Mutating a Minibinder Against an Lrp/AsnC Family Regulator

The target was an Lrp/AsnC family transcriptional regulator from Streptomyces, a member of a widespread family of prokaryotic DNA-binding proteins that control genes. The sequence used may be only one domain of it. The binder was a minibinder of 85 residues. Every structure and every verdict on binding described here was computed, and nothing was measured in the laboratory.

Target sequence: MITEANIRRRLVDGEDLPEPLVVDDLDRRLVALLQRDARMPMAGLAGELCVGESTARRRLARLMRSHILHLRLHIDPAALGFPVEARFRLTVEHRTRDKVVRRLAQEPALRHLVLTTGRADILGYTSHRSIRDLHAFTGRVFSELEGLGRAETAVLLRTYKRVGIITASAA

Starting binder sequence: DDEEYERDRAEAKALLKKNFPSFDDELLDYLADGVLDDLDEEGVSWRTFSKRFGDSLGFGKPSPNGVSLEFVFGDYDDYYDRYFS

The site on the target combined three features. Its helices offered a greasy surface that included Leu34, Leu60 and Met64. A strand running from Leu69 to Ile75 exposed backbone groups that another strand could pair with. Several arginines, among them Arg57, Arg65, Arg72 and Arg111, made the site rich in positive charge. In the starting model, the binder's second helix lay against the helices and the strand, while its own strand, around residues 68 to 72, paired with the target's strand.

1. With phenylalanine in place of Tyr30 and proline in place of Phe73, the binder was expected to bind more tightly than the starting design, so both mutations were carried forward. On the binder's second helix, Tyr30 had touched the target's Met64 and hydrogen-bonded to its backbone. Phe30 gave up that bond but still touched Met64, along with Arg65 and His67. At the end of the binder's strand, Phe73 had pressed on the target's Val23, Val31, Ile68 and Ile166, whereas Pro73 made only slight contact. The binder also shifted its pose. The contacts do not explain the gain, and neither mutation can be credited alone.

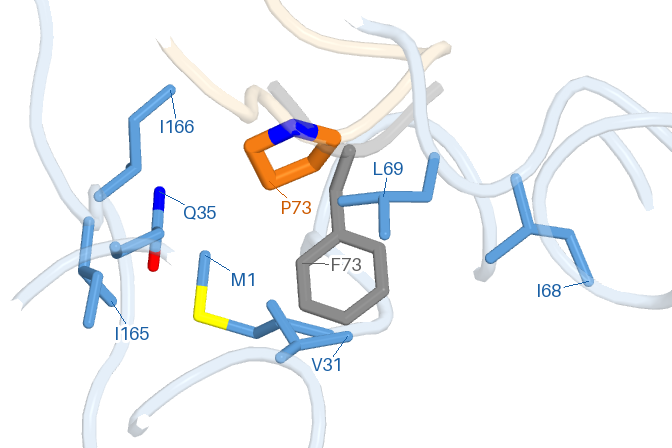
Proline (orange) in place of the binder's Phe73 (gray), near the target's Val31, Gln35, Ile68 and Ile166 (blue). Each close-up shows one of several predicted models, with close polar atoms joined by dashes; only those that persist from model to model count as bonds in the text.

2. Owing to leucine in place of Arg52, aspartate in place of Glu70 and phenylalanine in place of Pro73, the complex was predicted to weaken, and the best design so far was kept. Before the change, Arg52 had hydrogen-bonded to the backbone of the target's Ala79, and Glu70 had paired through its backbone with Arg72. The mutant's model was too uncertain to show where the new side chains sat, so the cause remains open.

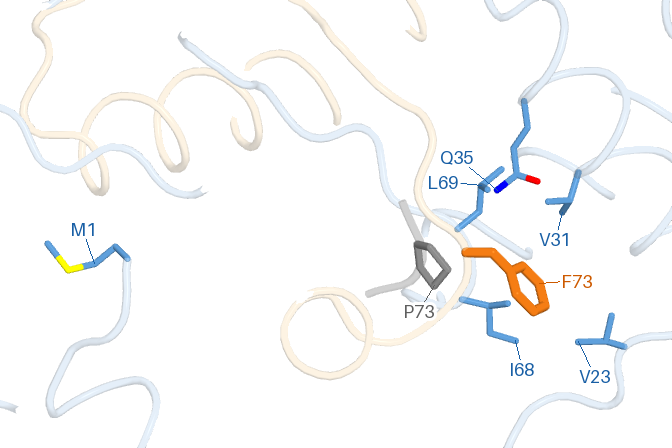
Phenylalanine in place of the binder's Pro73, near the target's Val23, Val31, Gln35 and Ile68.

3. If you made glutamine in place of Glu42 in this binder, binding to the target was predicted to go up, and the mutation joined the best design so far. On the second helix, Glu42 had formed a salt bridge with the target's Arg111. Gln42 instead hydrogen-bonded to the backbone of Leu73 and Ile75 on the target's strand. A likely reason is that an uncharged amide suited these polar backbone groups better than a carboxylate did.

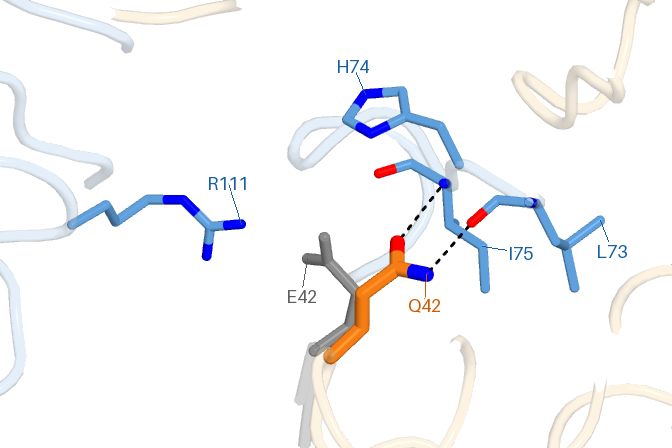
Glutamine in place of the binder's Glu42, near the target's Leu73, Ile75 and Arg111.

4. If this binder was edited by tryptophan in place of Phe20 and aspartate in place of Gly34, it was predicted to bind the target about as strongly, and the best design so far stood. In a loop, Phe20 had rested on the target's Leu71, while Trp20 only grazed Pro41 and Met42. On the second helix, Asp34 gained hydrogen bonds to His70 and to the backbone of Leu71. The pose moved, and binder residues Ser22, Phe23 and Leu27 each lost a contact. Gains and losses may have offset each other.

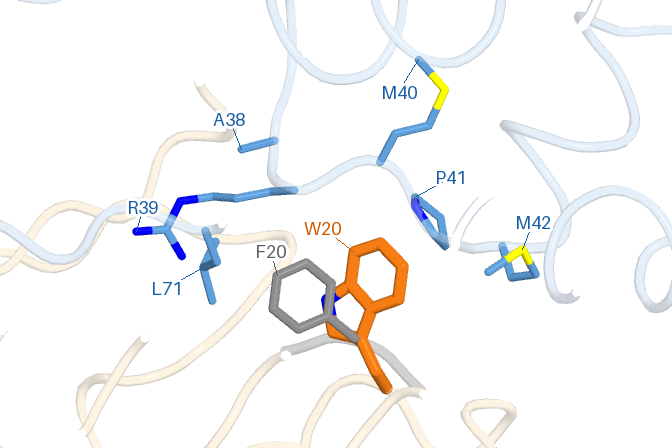
Tryptophan in place of the binder's Phe20, near the target's Ala38, Pro41, Met42 and Leu71.

5. Lysine in place of Arg52 was evaluated for its effect on binding to the target, and the predicted call was neutral. The best design so far was unchanged. On the third helix, Arg52 had hydrogen-bonded to the backbone of the target's Ala79, and Lys52 made no steady contact. Since nothing else changed, that bond probably contributed little.

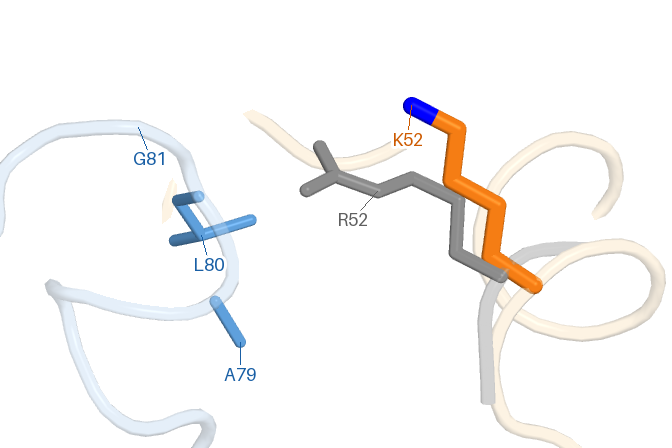
Lysine in place of the binder's Arg52, near the target's Ala79, Leu80 and Gly81.

6. With tyrosine in place of Val72 and serine in place of Phe84, the binder was expected to bind far less tightly, and neither mutation was kept. In the strand, Tyr72 held its backbone pairing with the target's His70 and still touched Arg72, but lost Val163. In the binder's tail, Phe84 had touched the target's Arg87 and Tyr125, and Ser84 reached nothing steadily. Serine, small and polar, could not replace an aromatic ring, which may be part of the cost, though the two mutations were not separated.

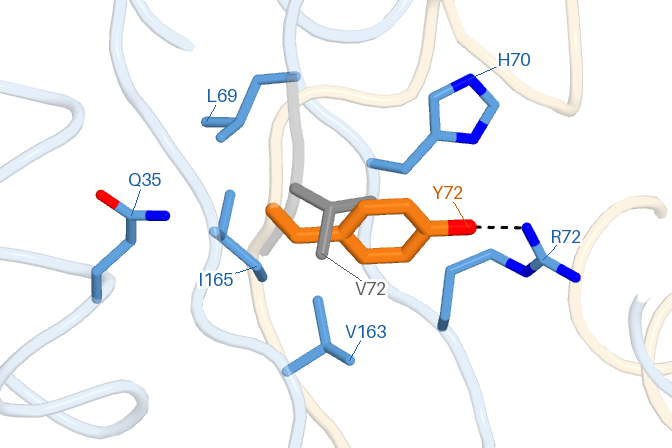
Tyrosine in place of the binder's Val72, near the target's His70, Arg72 and Val163.

7. Owing to asparagine in place of Phe71, the complex was predicted to weaken greatly, and the best design so far was retained. In the middle of the binder's strand, Phe71 had pressed on the target's Leu34, Ala38, Met64, Leu69 and Leu71. Asn71 kept none of these contacts and hydrogen-bonded to Gln35 instead. The binder also settled into a shifted pose. The simplest inference is that a small polar side chain was a poor fit for a greasy pocket.

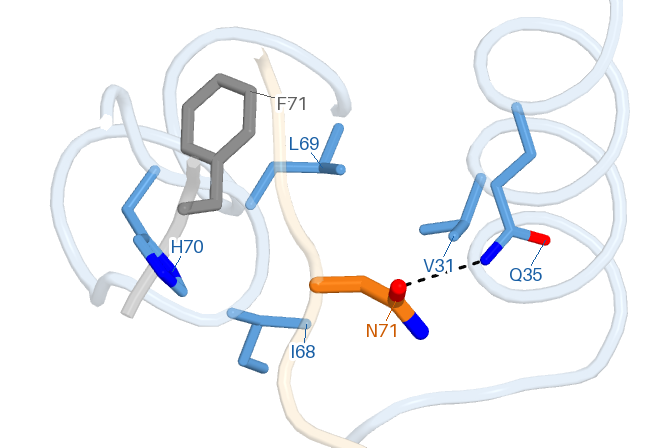
Asparagine in place of the binder's Phe71, with the old binder laid onto the new pose, near the target's Val31, Gln35 and Leu69.

8. If you made methionine in place of Ser22, tryptophan in place of Phe30 and aspartate in place of Tyr80 in this binder, binding to the target was predicted to go down, and the best design so far held. Ser22, in a loop, had hydrogen-bonded to the backbone of the target's Met42. Met22 touched Met42 and Arg57 but could not make that side-chain bond, one plausible part of the loss. Trp30 moved from the target's Met64 and Arg65 to His67 and His70, and Asp80 came only marginally close to His112. The pose shifted, and the three effects cannot be separated.

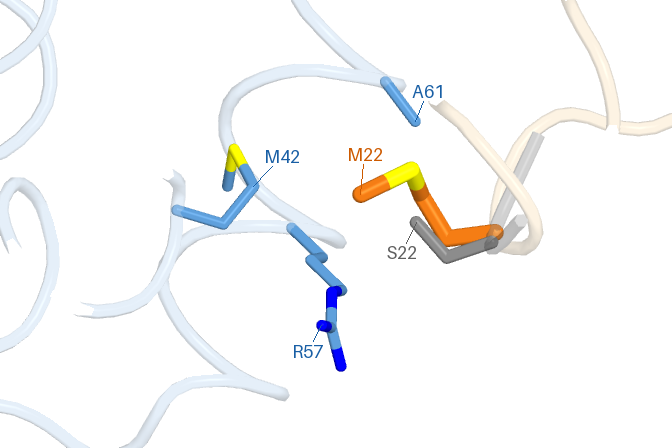
Methionine in place of the binder's Ser22, with the old binder laid onto the new pose, near the target's Met42, Arg57 and Ala61.

9. If this binder was edited by leucine in place of Phe71, it was predicted to bind the target less strongly, and the phenylalanine stayed. Leu71 still touched the target's Leu34, Leu69 and Leu71 and kept its backbone hydrogen bond to Gln35, but it lost Ala38 and Met64. Leucine is greasy but smaller than phenylalanine, so it probably filled the pocket less completely.

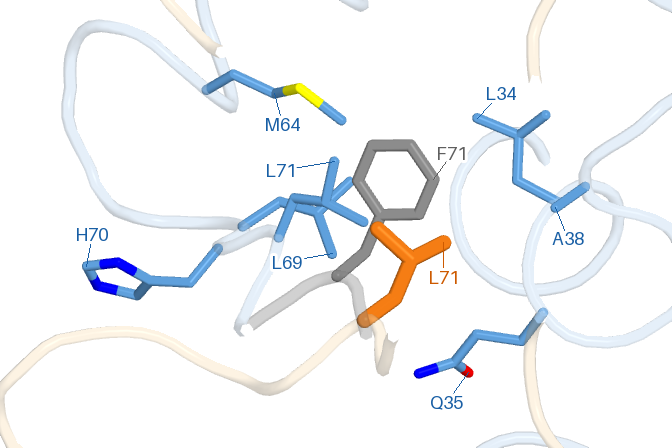
Leucine in place of the binder's Phe71, near the target's Leu34, Ala38, Met64 and Leu71.

10. Arginine in place of Gly66 was evaluated for its effect on binding to the target, and the predicted call was unfavorable. The best design so far kept its glycine. In the loop before the binder's strand, Gly66 had paired backbone to backbone with the target's Asp76. Arg66 kept that pairing and added a salt bridge to Asp76. Nothing in the contacts explains the loss, which shows that an added salt bridge does not guarantee a gain.

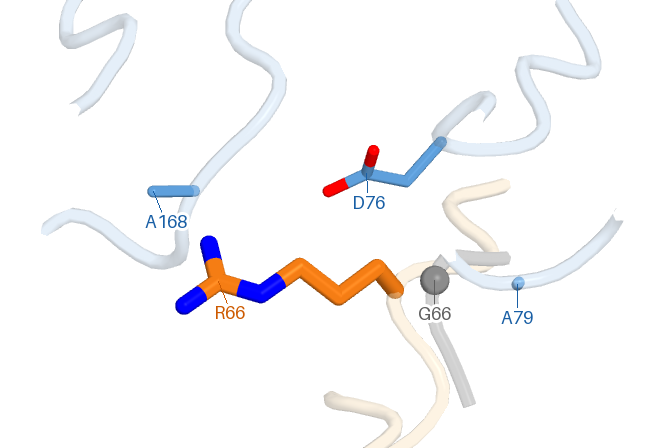
Arginine in place of the binder's Gly66, near the target's Asp76 and Ala79.

11. With tyrosine in place of Phe23, asparagine in place of Gly60 and glutamine in place of Glu70, the binder was expected to bind more tightly, and all three mutations entered the best design so far. Tyr23, in a loop, still touched the target's Met42 and Leu60. Asn60, in another loop, gained a hydrogen bond to the backbone of Arg36. Gln70 kept its strand's backbone pairing with Arg72. In a shifted pose, the binder's Asp24 and Glu26 also formed salt bridges with the target's Arg57. The new polar contacts may have helped, but the credit stays shared.

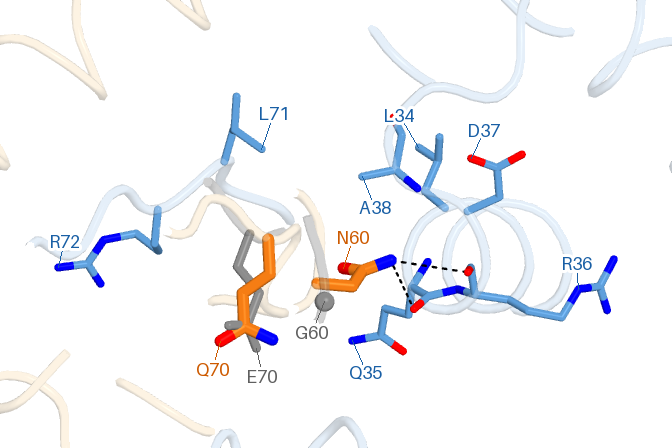
Glutamine in place of the binder's Glu70 and asparagine in place of its Gly60, near the target's Arg36, Ala38 and Arg72.

12. Owing to serine in place of Asp38, lysine in place of Arg52 and methionine in place of Ser68, the complex was predicted to stay about as strong, and the best design so far remained. On the second helix, Asp38 had formed a salt bridge with the target's Arg72. Ser38 lost it but still hydrogen-bonded to Arg72 and to the backbone of Leu73, which may be why little changed. Lys52 lost the bond to Ala79, and Met68 kept its backbone pairing with His74.

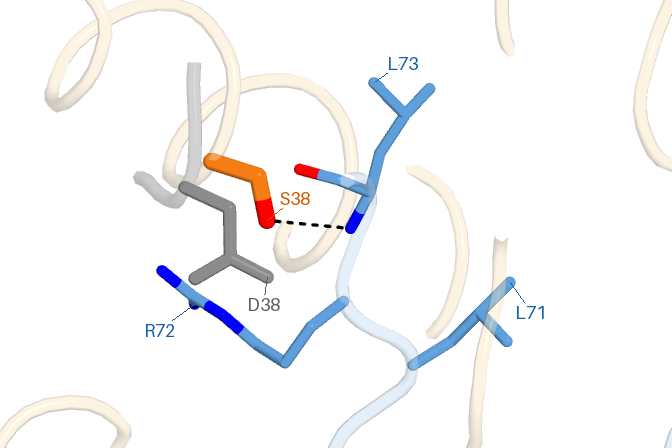
Serine in place of the binder's Asp38, near the target's Leu71, Arg72 and Leu73.

13. If you made aspartate in place of Gly34, arginine in place of Glu41 and glutamate in place of Asp77 in this binder, binding to the target was predicted to stay put, and the best design so far was not replaced. Glu41 and Asp77 had both formed salt bridges with the target's Arg72. Arg41 placed like charge near it, and Glu77 made no steady contact. Asp34 supplied a new salt bridge to the same arginine, which may have compensated.

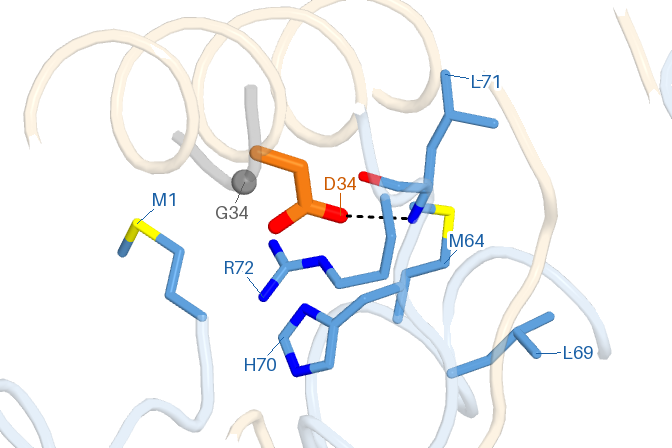
Aspartate in place of the binder's Gly34, near the target's His70, Leu71 and Arg72.

14. If this binder was edited by aspartate in place of Gly34 and glutamine in place of Ser85, it was predicted to bind the target about as strongly, so the best design so far stood. Asp34 again hydrogen-bonded to the target's His70 and to the backbone of Leu71. Gln85, at the binder's end, made no steady contact. In a shifted pose, the binder's Glu26 lost its salt bridge with Arg57, which may have cancelled what Asp34 added.

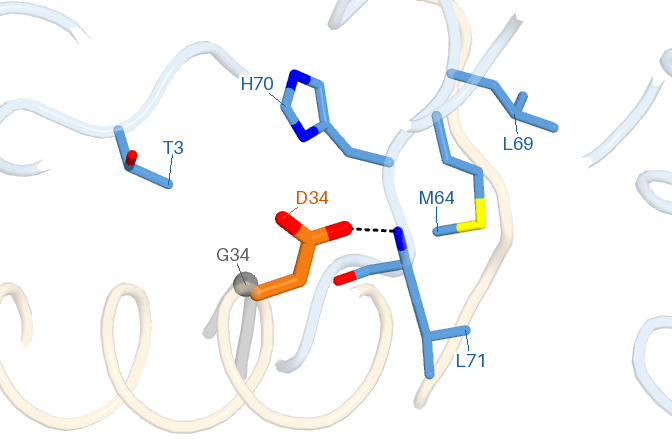
Aspartate in place of the binder's Gly34, near the target's Met64, His70 and Leu71.

15. Leucine in place of Phe20, histidine in place of Tyr23 and methionine in place of Gly66 were evaluated for their effect on binding to the target, and the predicted call was strongly unfavorable. None was kept. Leu20 lost the target's Leu71, His23 lost Leu60, and Met66 kept its backbone pairing with Asp76. The binder's Glu26 also lost its salt bridge with Arg57 as the pose moved. Reduced greasy contact in the loop may have contributed, but the three mutations were not separated.

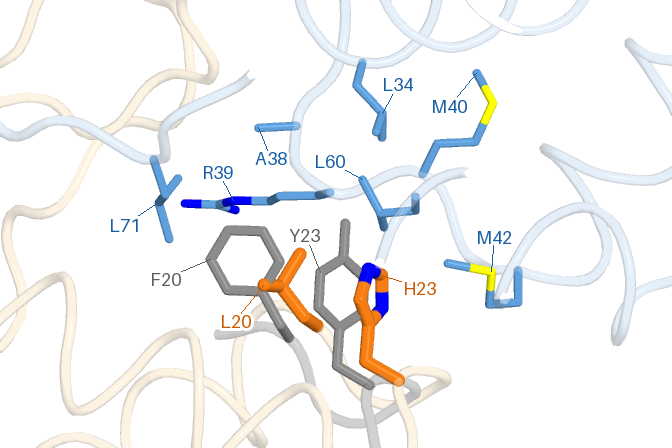
Histidine in place of the binder's Tyr23 and leucine in place of its Phe20, near the target's Arg39, Met42, Leu60 and Leu71.

The overall best was therefore the mutant from the eleventh trial, predicted to bind far more strongly than the starting design. It carried Phe30, Pro73, Gln42, Tyr23, Asn60 and Gln70.

Final binder sequence: DDEEYERDRAEAKALLKKNFPSYDDELLDFLADGVLDDLDEQGVSWRTFSKRFGDSLGFNKPSPNGVSLQFVPGDYDDYYDRYFS

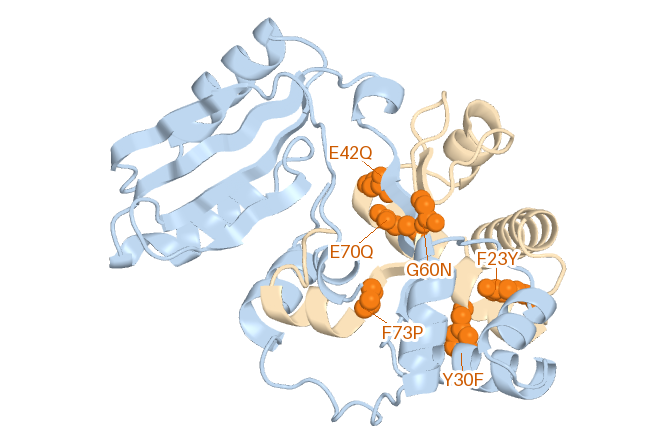
The whole final complex, with the target in pale blue, the binder in pale orange and the side chains that differ from the start as orange spheres.

The predictions favor a binder that fills the target's greasy surface with well-sized side chains. The clearest case is position 71, which wants phenylalanine: leucine alone weakened predicted binding, and asparagine alone weakened it greatly. Leu27, Leu31 and Leu39 also touch greasy target residues in the final model, but they were never varied. Aromatic residues at positions 20, 23 and 30 look suitable, though their mutations always came in groups, and tryptophan at position 30 appeared in a weaker mutant.

Along the target's strand, the predictions favor polar side chains that can reach its backbone. Glutamine at position 42 did this and was tested alone. Asparagine at position 60 reached the backbone of a neighboring loop, but shared its gain with two other mutations.

The target's arginines invite acidic partners, such as the binder's Asp24, Glu26 and Asp38. Not every such contact is essential, however: serine at position 38 and the loss of two salt bridges to Arg72 were tolerated in combination with other mutations. Position 34 accepted aspartate without a net gain each time, and position 52 accepted lysine.

The main things to avoid are shrinking or polarizing residue 71 and placing arginine at position 66. Methionine at position 66, tyrosine at position 72 and a return to phenylalanine at position 73 are also doubtful, but each was tried only alongside other mutations.